The target is an RNA polymerase sigma-70 region 4 domain-containing protein.

Target sequence: MTKKKLKQHGALKREIDLIDKKLDQLYDRQKNIPTVLGKVKGSSPEFPYIETRPTVYMDEPGESDQIKKLIRMKTSRKITAMGAVLEIEEFIAAIPDSTARQIFEMTFLEEKKQQEVADQVGYSRSRISQIISEYLKD

Starting antibody Fv, with heavy (HC) and light (LC) chains each numbered sequentially: VH: EVQLVQSGAEVKKPGSSVKVSCKASGGTSNNLIISWVRQAPGQGLEWMGVINTGIGEINYAQKFQGRVTITADESTSTAYMELSSLRSEDTAVYYCARLTPHSYYIAYWGQGTLVTVSS VL: NFMLTQPHSVSESPGKTVTISCTRSSGSIRDLFVQWYQQRPGSAPTTVIYEYKKRPSGVPDRFSGSIDSSSNSASLTISGLKTEDEADYYCQSSDYIALTSVFGGGTKLTVL

Predicted complex (target, then binder):
């Protein structure tokens, strides 16, 4: 487990929330698919770029199939993102020392600043950094 | 408020077919993702199949492939499960279950439909 | 293509804590979300945990879910047991790529 990976927890959780919203939108689009004439746009600034694949398909059955592929891709990405979130949470929950576990929770799950963490546990910032380094392979 | 209301109990003879309905009402979702799950007396939950009207896909458990047909009518928010070539071992409570699009967990269960297969 | 294995039964006294395991036979427990359903006698199941540890609205916080990658399992923990918690409990996972669903065999919880 690395510090870089632990720092992804918040971003991964926010990505999962965005995926849920995008899935709702994609199911609504599937229900209201226009005729071929109304379909125009793969390259709009949708976030993230990896979800838009303006590839091979150009007809009305292709638009319906495109929406299905996007739904599956987003669903698959959600599982992967949740797996990473849970790997981080499982690592932190497995820390046996109660004080060290609380430092990791506040720092990486709650995203508190190091000074705030130090104040709450009664340690110096340098002691917080030392404790974090004892559990990581950076 | 989301509800799933199933058709009433049925008594069937071996070799016949049964078709159970499941009407969804309420909620905010525009799609219908319905799984069918059965429970024989004193037994656990057994998945039979799923229909996802949002992506136009259906899948059946291997055990029921060839005997089960799952359909849906989005205009009435109703799903159907038809099981053919009934045997006494098909005596069970049949549940419909509505899944969420976000993670395919079952958010709502129907009340169940008892199907009794006897001569 | 995997199985979810649960103990057949567990029992514990009111006010105590019980944990029900759900072990995945192949692949990782982290590959698919795990849900938990409660079924009281004569009733349809109801969802008590989804996405490993989330509770639907109305489910008391004494119900919690967890996973353990080293044992390849998920767990449902019920603290402060009440007699109304006596029910059958099922774990479940769905594969949205293959469009399949797998239930555990169920665990009968007795509150003595």
């Amino acid at each position: 487990m690395t510090k870089k990976k632990l720092k992804q927890h918040g971003a991964l959780k926010r990505e999962i929330d965005l995926i849920d919203k995008k899935l709702d939108q994609l199911y609504d689009r599937q229900k209201n698919i226009p005729t071929v004439l109304g379909k125009v746009k793969g390259s709009s600034p949708e976030f993230p770029y990896i979800e838009t694949r303006p590839t091979v398909y150009m007809d009305e059955p292709g638009e319906s199939d495109q929406i299905k592929k996007l739904i599956r891709m987003k669903t698959s990405r959600k599982i992967t993102a949740m797996g990473a979130v849970l790997e981080i949470e499982e690592f932190i929950a497995a820390i046996p020392d109660s004080t060290a576990r609380q430092i990791f929770e506040m720092t990486f799950l709650e995203e508190k600043k190091q000074q705030e963490v130090a104040d709450q546990v009664g340690y110096s910032r340098s002691r917080i950094s030392q404790i974090i380094s004892e559990y990581l392979k950076d | 408020e989301v509800q799933l209301v199933q058709s009433g109990a049925e008594v069937k003879k071996p070799g016949s077919s049964v078709k159970v309905s499941c009407k969804a009402s309420g909620g905010t979702s525009n799609n219908l993702i319905i799984s069918w799950v059965r429970q024989a007396p004193g037994q656990g939950l057994e998945w039979m199949g799923v229909i996802n009207t949002g992506i136009g896909e259906i899948n059946y458990a291997q055990k029921f492939q060839g005997r089960v047909t799952i359909t849906a009518d989005e205009s009435t928010s109703t799903a159907y499960m038809e099981l053919s070539s009934l045997r006494s071992e098909d005596t069970a409570v049949y549940y419909c279950a509505r899944l969420t699009p976000h993670s395919y967990y079952i958010a709502y269960w129907g009340q169940g439909t008892l199907v009794t297969v006897s001569s | 293509n995997f199985m979810l294995t649960q103990p057949h039964s567990v029992s514990e006294s009111p006010g105590k804590t019980v944990t029900i395991s759900c072990t995945r036979s192949s692949g990782s427990i982290r590959d698919l979300f795990v849900q938990w359903y409660q079924q009281r006698p004569g009733s349809a199941p109801t969802t008590v945990i989804y996405e490993y540890k989330k509770r639907p609205s109305g489910v008391p916080d004494r119900f919690s879910g967890s996973i353990d990658s080293s044992s390849n399992s998920a767990s449902l923990t019920i603290s402060g047991l009440k007699t109304e918690d006596e029910a059958d409990y099922y774990c479940q996972s769905s594969d949205y790529i293959a469009l399949t669903s797998v239930f555990g065999g169920g665990t009968k919880l007795t509150v003595l």

All structures and binding outcomes here are computed rather than measured.

The first variant is HC p.Asn31Phe/LC p.Ile97Glu. In the starting reference, HC Asn31 rests against target Tyr27, while LC Ile97 makes no lasting contact. This binder is predicted to outperform the reference and replaces it. HC Phe31 still meets target Tyr27, and LC Glu97 grazes target Arg72. Aromatic packing and charge attraction are both plausible contributors.

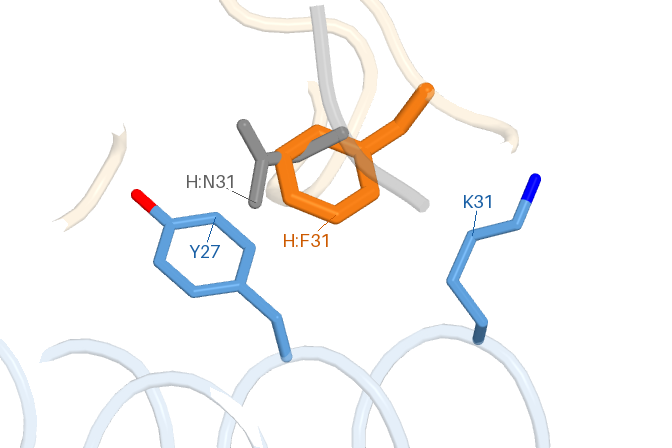
HC p.Asn31Phe, with the old side chain gray, the new one orange, and target Tyr27 and Lys31 blue. Dashes in these pictures mark polar contacts in a single prediction; the text counts only contacts that most of the models share.

HC p.Gly54Asn alters a glycine that brushes target Tyr27 and Gln30. Following this mutation, the complex shows impaired predicted binding. The asparagine contacts target Tyr27 and forms a backbone hydrogen bond to Gln30, but HC Asn52 loses its hydrogen bond to that tyrosine. Glycine may permit a more suitable loop shape.

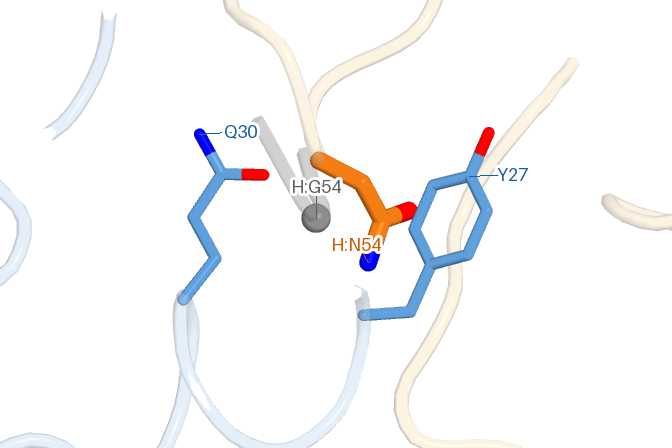
HC p.Gly54Asn beside target Tyr27 and Gln30.

HC p.Asn30Arg/p.Tyr104Asp replaces an asparagine grazing target Lys31 and a tyrosine hydrogen-bonded to target Tyr27. The pair renders the binder less potent in the prediction. Neither new residue holds a contact. The lost bond, or repulsion between arginine and lysine, could be responsible.

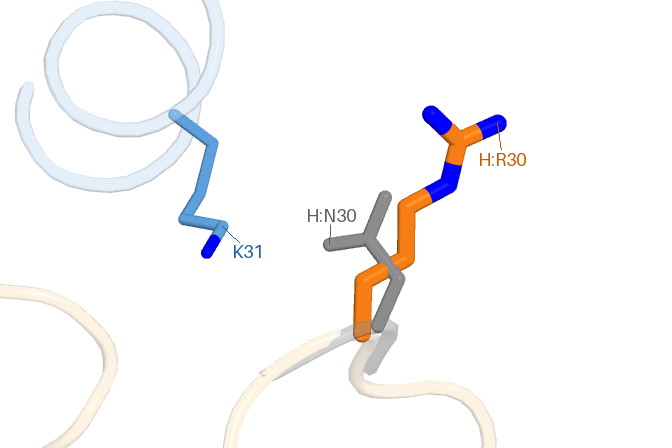
HC p.Asn30Arg beside target Lys31.

In HC p.Ile55Leu/LC p.Lys53Asn, the original isoleucine lies against target Tyr27 and Lys68, and the original lysine touches target Leu86 and pairs with Glu89. This variant is predicted to match the reference and is not retained. HC Leu55 additionally reaches target Gln30 and Ile71, while LC Asn53 keeps the packing but loses the salt bridge. The effects may cancel, or both may be small.

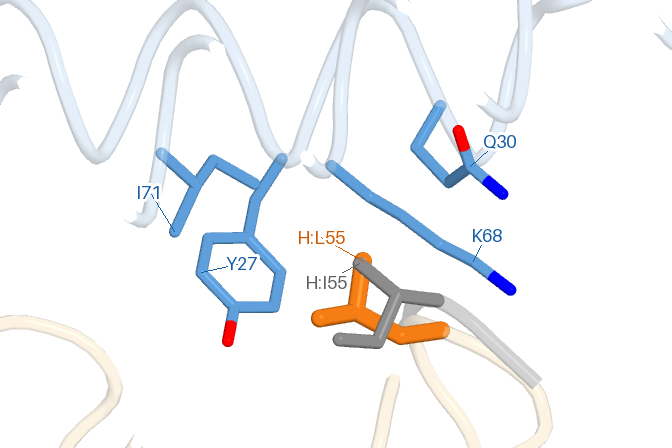
HC p.Ile55Leu among target Tyr27, Gln30, Lys68 and Ile71.

HC p.Ser103Gln/LC p.Tyr96Gln changes a serine skimming target Lys78 and a tyrosine covering target Thr75 and Ile79. After these mutations, modelled binding is impaired. HC Gln103 brushes target Tyr27, and LC Gln96 retains only target Thr75. Neighbouring residues gain contacts, but HC His102 stops packing against target Asp24. That rearrangement or the missing ring may account for the decline.

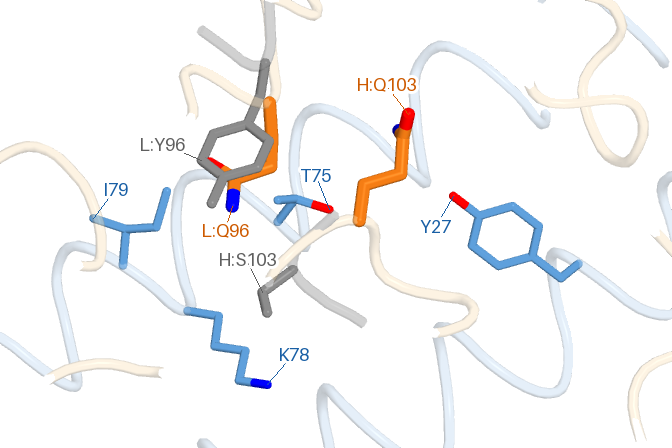
HC p.Ser103Gln/LC p.Tyr96Gln with target Tyr27, Thr75, Lys78 and Ile79.

HC p.Ile55Leu/LC p.Tyr96Phe exchanges the isoleucine at target Tyr27 and Lys68 and the tyrosine at target Thr75 and Ile79. The pair leaves predicted potency about the same, and the reference stands. Both replacements preserve those contacts, with leucine adding target Gln30 and phenylalanine adding target Arg72 and Ser76. The hydroxyl of LC Tyr96 appears dispensable.

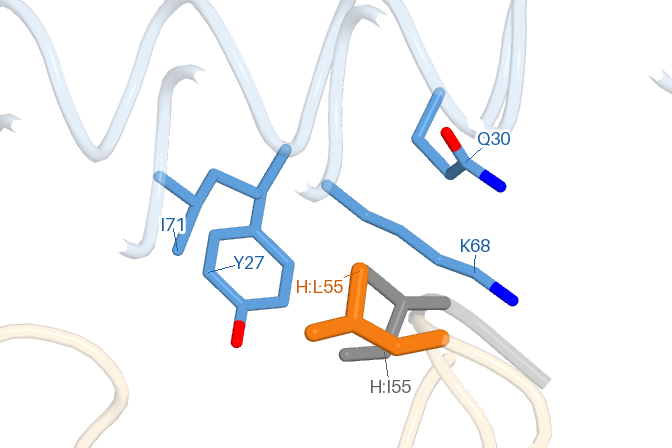
HC p.Ile55Leu with target Tyr27, Gln30, Lys68 and Ile71.

HC p.Ile33Trp/LC p.Tyr96Arg replaces an isoleucine at the edge of target Tyr27 and, again, the tyrosine over target Thr75 and Ile79. This binder is predicted to underperform the reference by a wide margin. Its pose shifts: HC Trp33 finds no stable contact, LC Arg96 meets target Ile71, and bonds to target Tyr27 and Lys31 disappear. Tryptophan's bulk, or a charge on a largely nonpolar patch, may displace the binder.

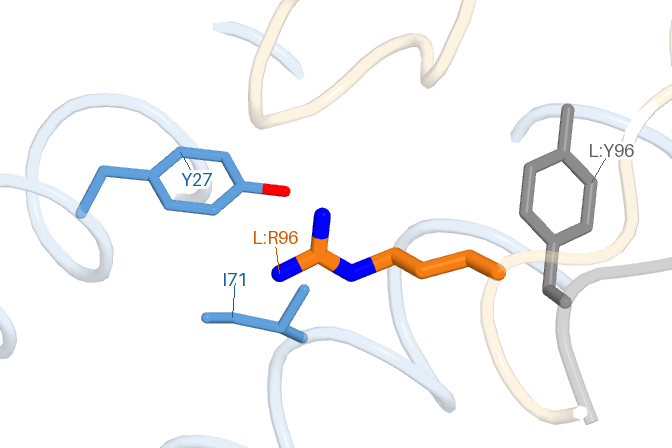
LC p.Tyr96Arg with target Tyr27 and Ile71, the old binder overlaid on the new pose.

LC p.Lys53Asn/p.Tyr96Phe alters the lysine at target Leu86 and Glu89 and the tyrosine at target Thr75 and Ile79. Following these mutations, computed binding is essentially unchanged, and neither is kept. Phenylalanine preserves the ring's contacts, while asparagine only skims target Met82 and Leu86. The lost salt bridge therefore seems nonessential.

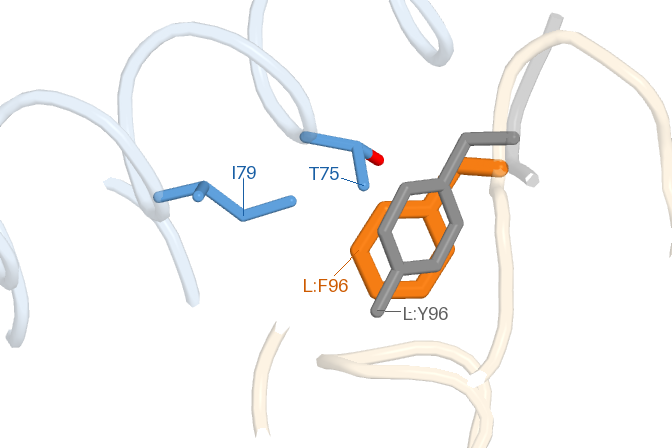
LC p.Tyr96Phe beside target Thr75 and Ile79.

LC p.Asp31Ser changes a residue in marginal contact with target Ile79. It renders the binder neither more nor less potent in the prediction and is not adopted. Serine's contact is equally faint, suggesting a peripheral position.

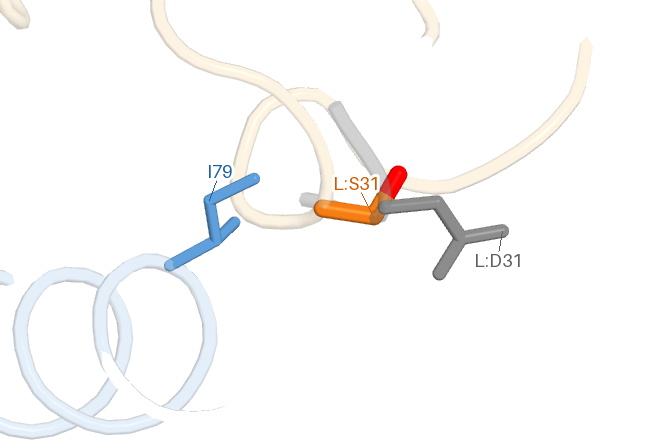
LC p.Asp31Ser beside target Ile79.

HC p.Ile55Tyr/p.Glu57Val replaces the isoleucine against target Tyr27 and Lys68 and a glutamate salt-bridged to that lysine. The variant is predicted to fall far below the reference. HC Tyr55 meets target Gln30, Lys68 and Ile71 but not Tyr27, and HC Val57 holds no contact. HC Asn52 and Glu74 also lose their bonds to target Tyr27 and Lys31, respectively. Crowding and lost charge pairing may both contribute.

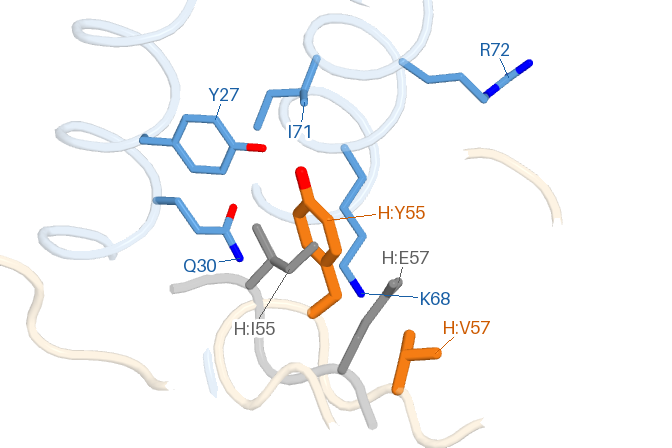
HC p.Ile55Tyr/p.Glu57Val with target Tyr27, Gln30, Lys68, Ile71 and Arg72.

In HC p.Asn52Asp/LC p.Leu32Val, the original asparagine hydrogen-bonds to target Tyr27, and the leucine grazes target Ile79. Following these mutations, the complex shows improved predicted binding, and the variant becomes the reference. HC Asp52 keeps the bond and now packs against the tyrosine, as does HC Ile33, while LC Val32 remains marginal. A closer fit around target Tyr27 is plausible, although neither mutation is tested alone.

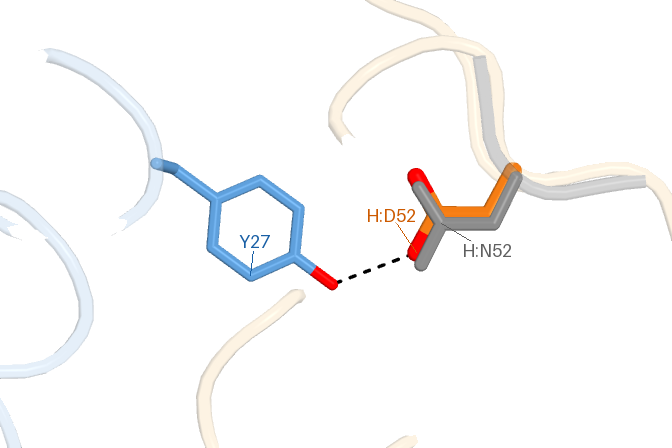
HC p.Asn52Asp beside target Tyr27.

LC p.Leu99Phe replaces a leucine that just reaches target Arg72. The mutation renders the binder more potent in the prediction and is carried forward. Phenylalanine lies against target Ile71 and Arg72, and LC Glu97 gains a salt bridge and a backbone hydrogen bond to that arginine. The ring probably fills space and steadies the arginine for pairing.

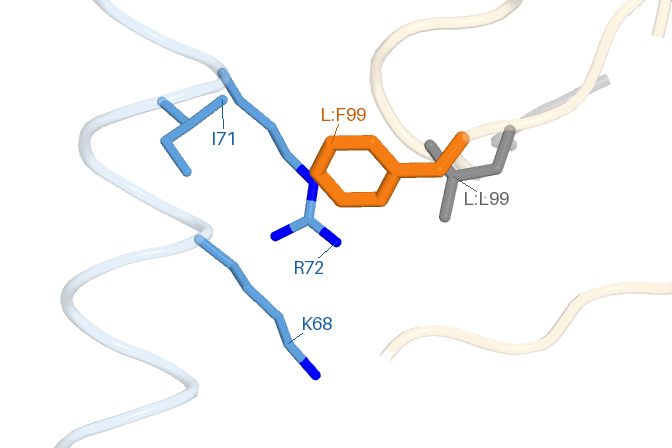
LC p.Leu99Phe with target Lys68, Ile71 and Arg72.

LC p.Tyr52Asn/p.Lys53Asn changes a tyrosine spanning target Ile79, Met82 and Leu86 and the lysine paired with target Glu89. This binder is predicted to underperform the reference. LC Asn52 makes no persistent contact, and LC Asn53 only brushes target Met82 and Leu86. Because earlier variants tolerate LC p.Lys53Asn, removing the ring from this hydrophobic patch is the likelier cause, though it is not isolated.

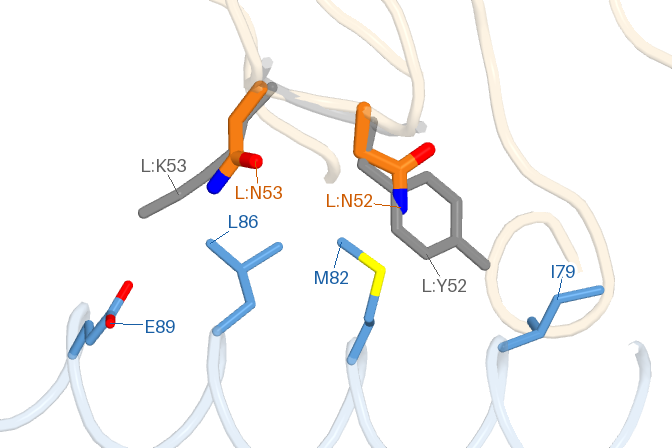
LC p.Tyr52Asn/p.Lys53Asn with target Ile79, Met82, Leu86 and Glu89.

HC p.Pro101Phe/p.His102Asn replaces a proline against target Tyr27 and a histidine that contacts target Asp20 and hydrogen-bonds to Asp24. After these mutations, modelled binding is impaired. Phenylalanine spreads across target Leu23, Asp24 and Tyr27, but asparagine loses the bond to Asp24. LC Glu97 also releases target Arg72, which pairs with HC Glu57 instead. The disrupted polar contacts may outweigh the added packing.

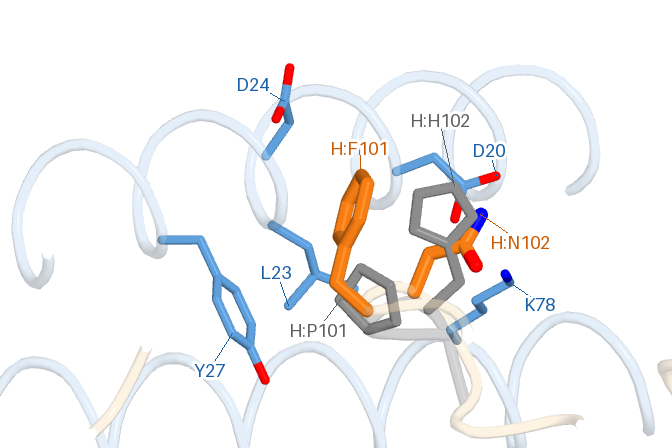
HC p.Pro101Phe/p.His102Asn with target Asp20, Leu23, Asp24, Tyr27 and Lys78.

The best design overall carries HC p.Asn31Phe/p.Asn52Asp and LC p.Leu32Val/p.Ile97Glu/p.Leu99Phe. It is predicted to bind far better than the starting Fv, with moderate confidence in the modelled interface.

Final sequence: VH: EVQLVQSGAEVKKPGSSVKVSCKASGGTSNFLIISWVRQAPGQGLEWMGVIDTGIGEINYAQKFQGRVTITADESTSTAYMELSSLRSEDTAVYYCARLTPHSYYIAYWGQGTLVTVSS VL: NFMLTQPHSVSESPGKTVTISCTRSSGSIRDVFVQWYQQRPGSAPTTVIYEYKKRPSGVPDRFSGSIDSSSNSASLTISGLKTEDEADYYCQSSDYEAFTSVFGGGTKLTVL

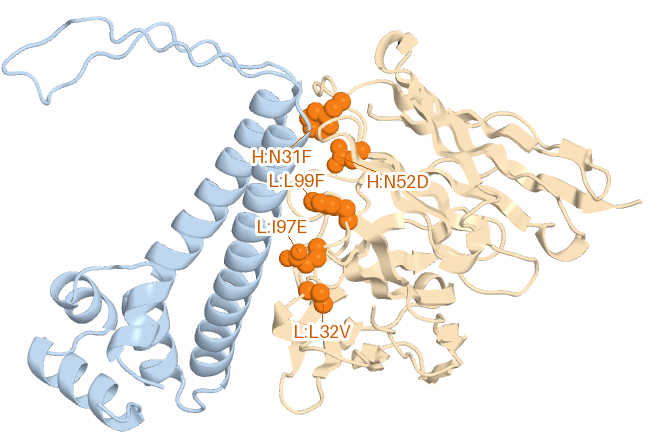
The final complex, with the target pale blue, the binder pale orange, and side chains that differ from the start as orange spheres.

The predictions favor surrounding target Tyr27 with nonpolar side chains (HC Phe31, Ile33, Ile55 and Pro101) and a hydrogen-bond partner (HC Asp52). Along the target helix from Ile71 to Leu86, they favor aromatic rings at LC positions 52, 96 and 99, alongside the untested LC Phe33. Polar pairs complete the interface: HC Glu57 with target Lys68, LC Glu97 with target Arg72, and HC His102 with target Asp24. They disfavor asparagine in place of HC Gly54 and, on the evidence of paired mutations only, large rings at HC positions 33, 55 and 101 and nonaromatic polar replacements for LC Tyr52 or Tyr96.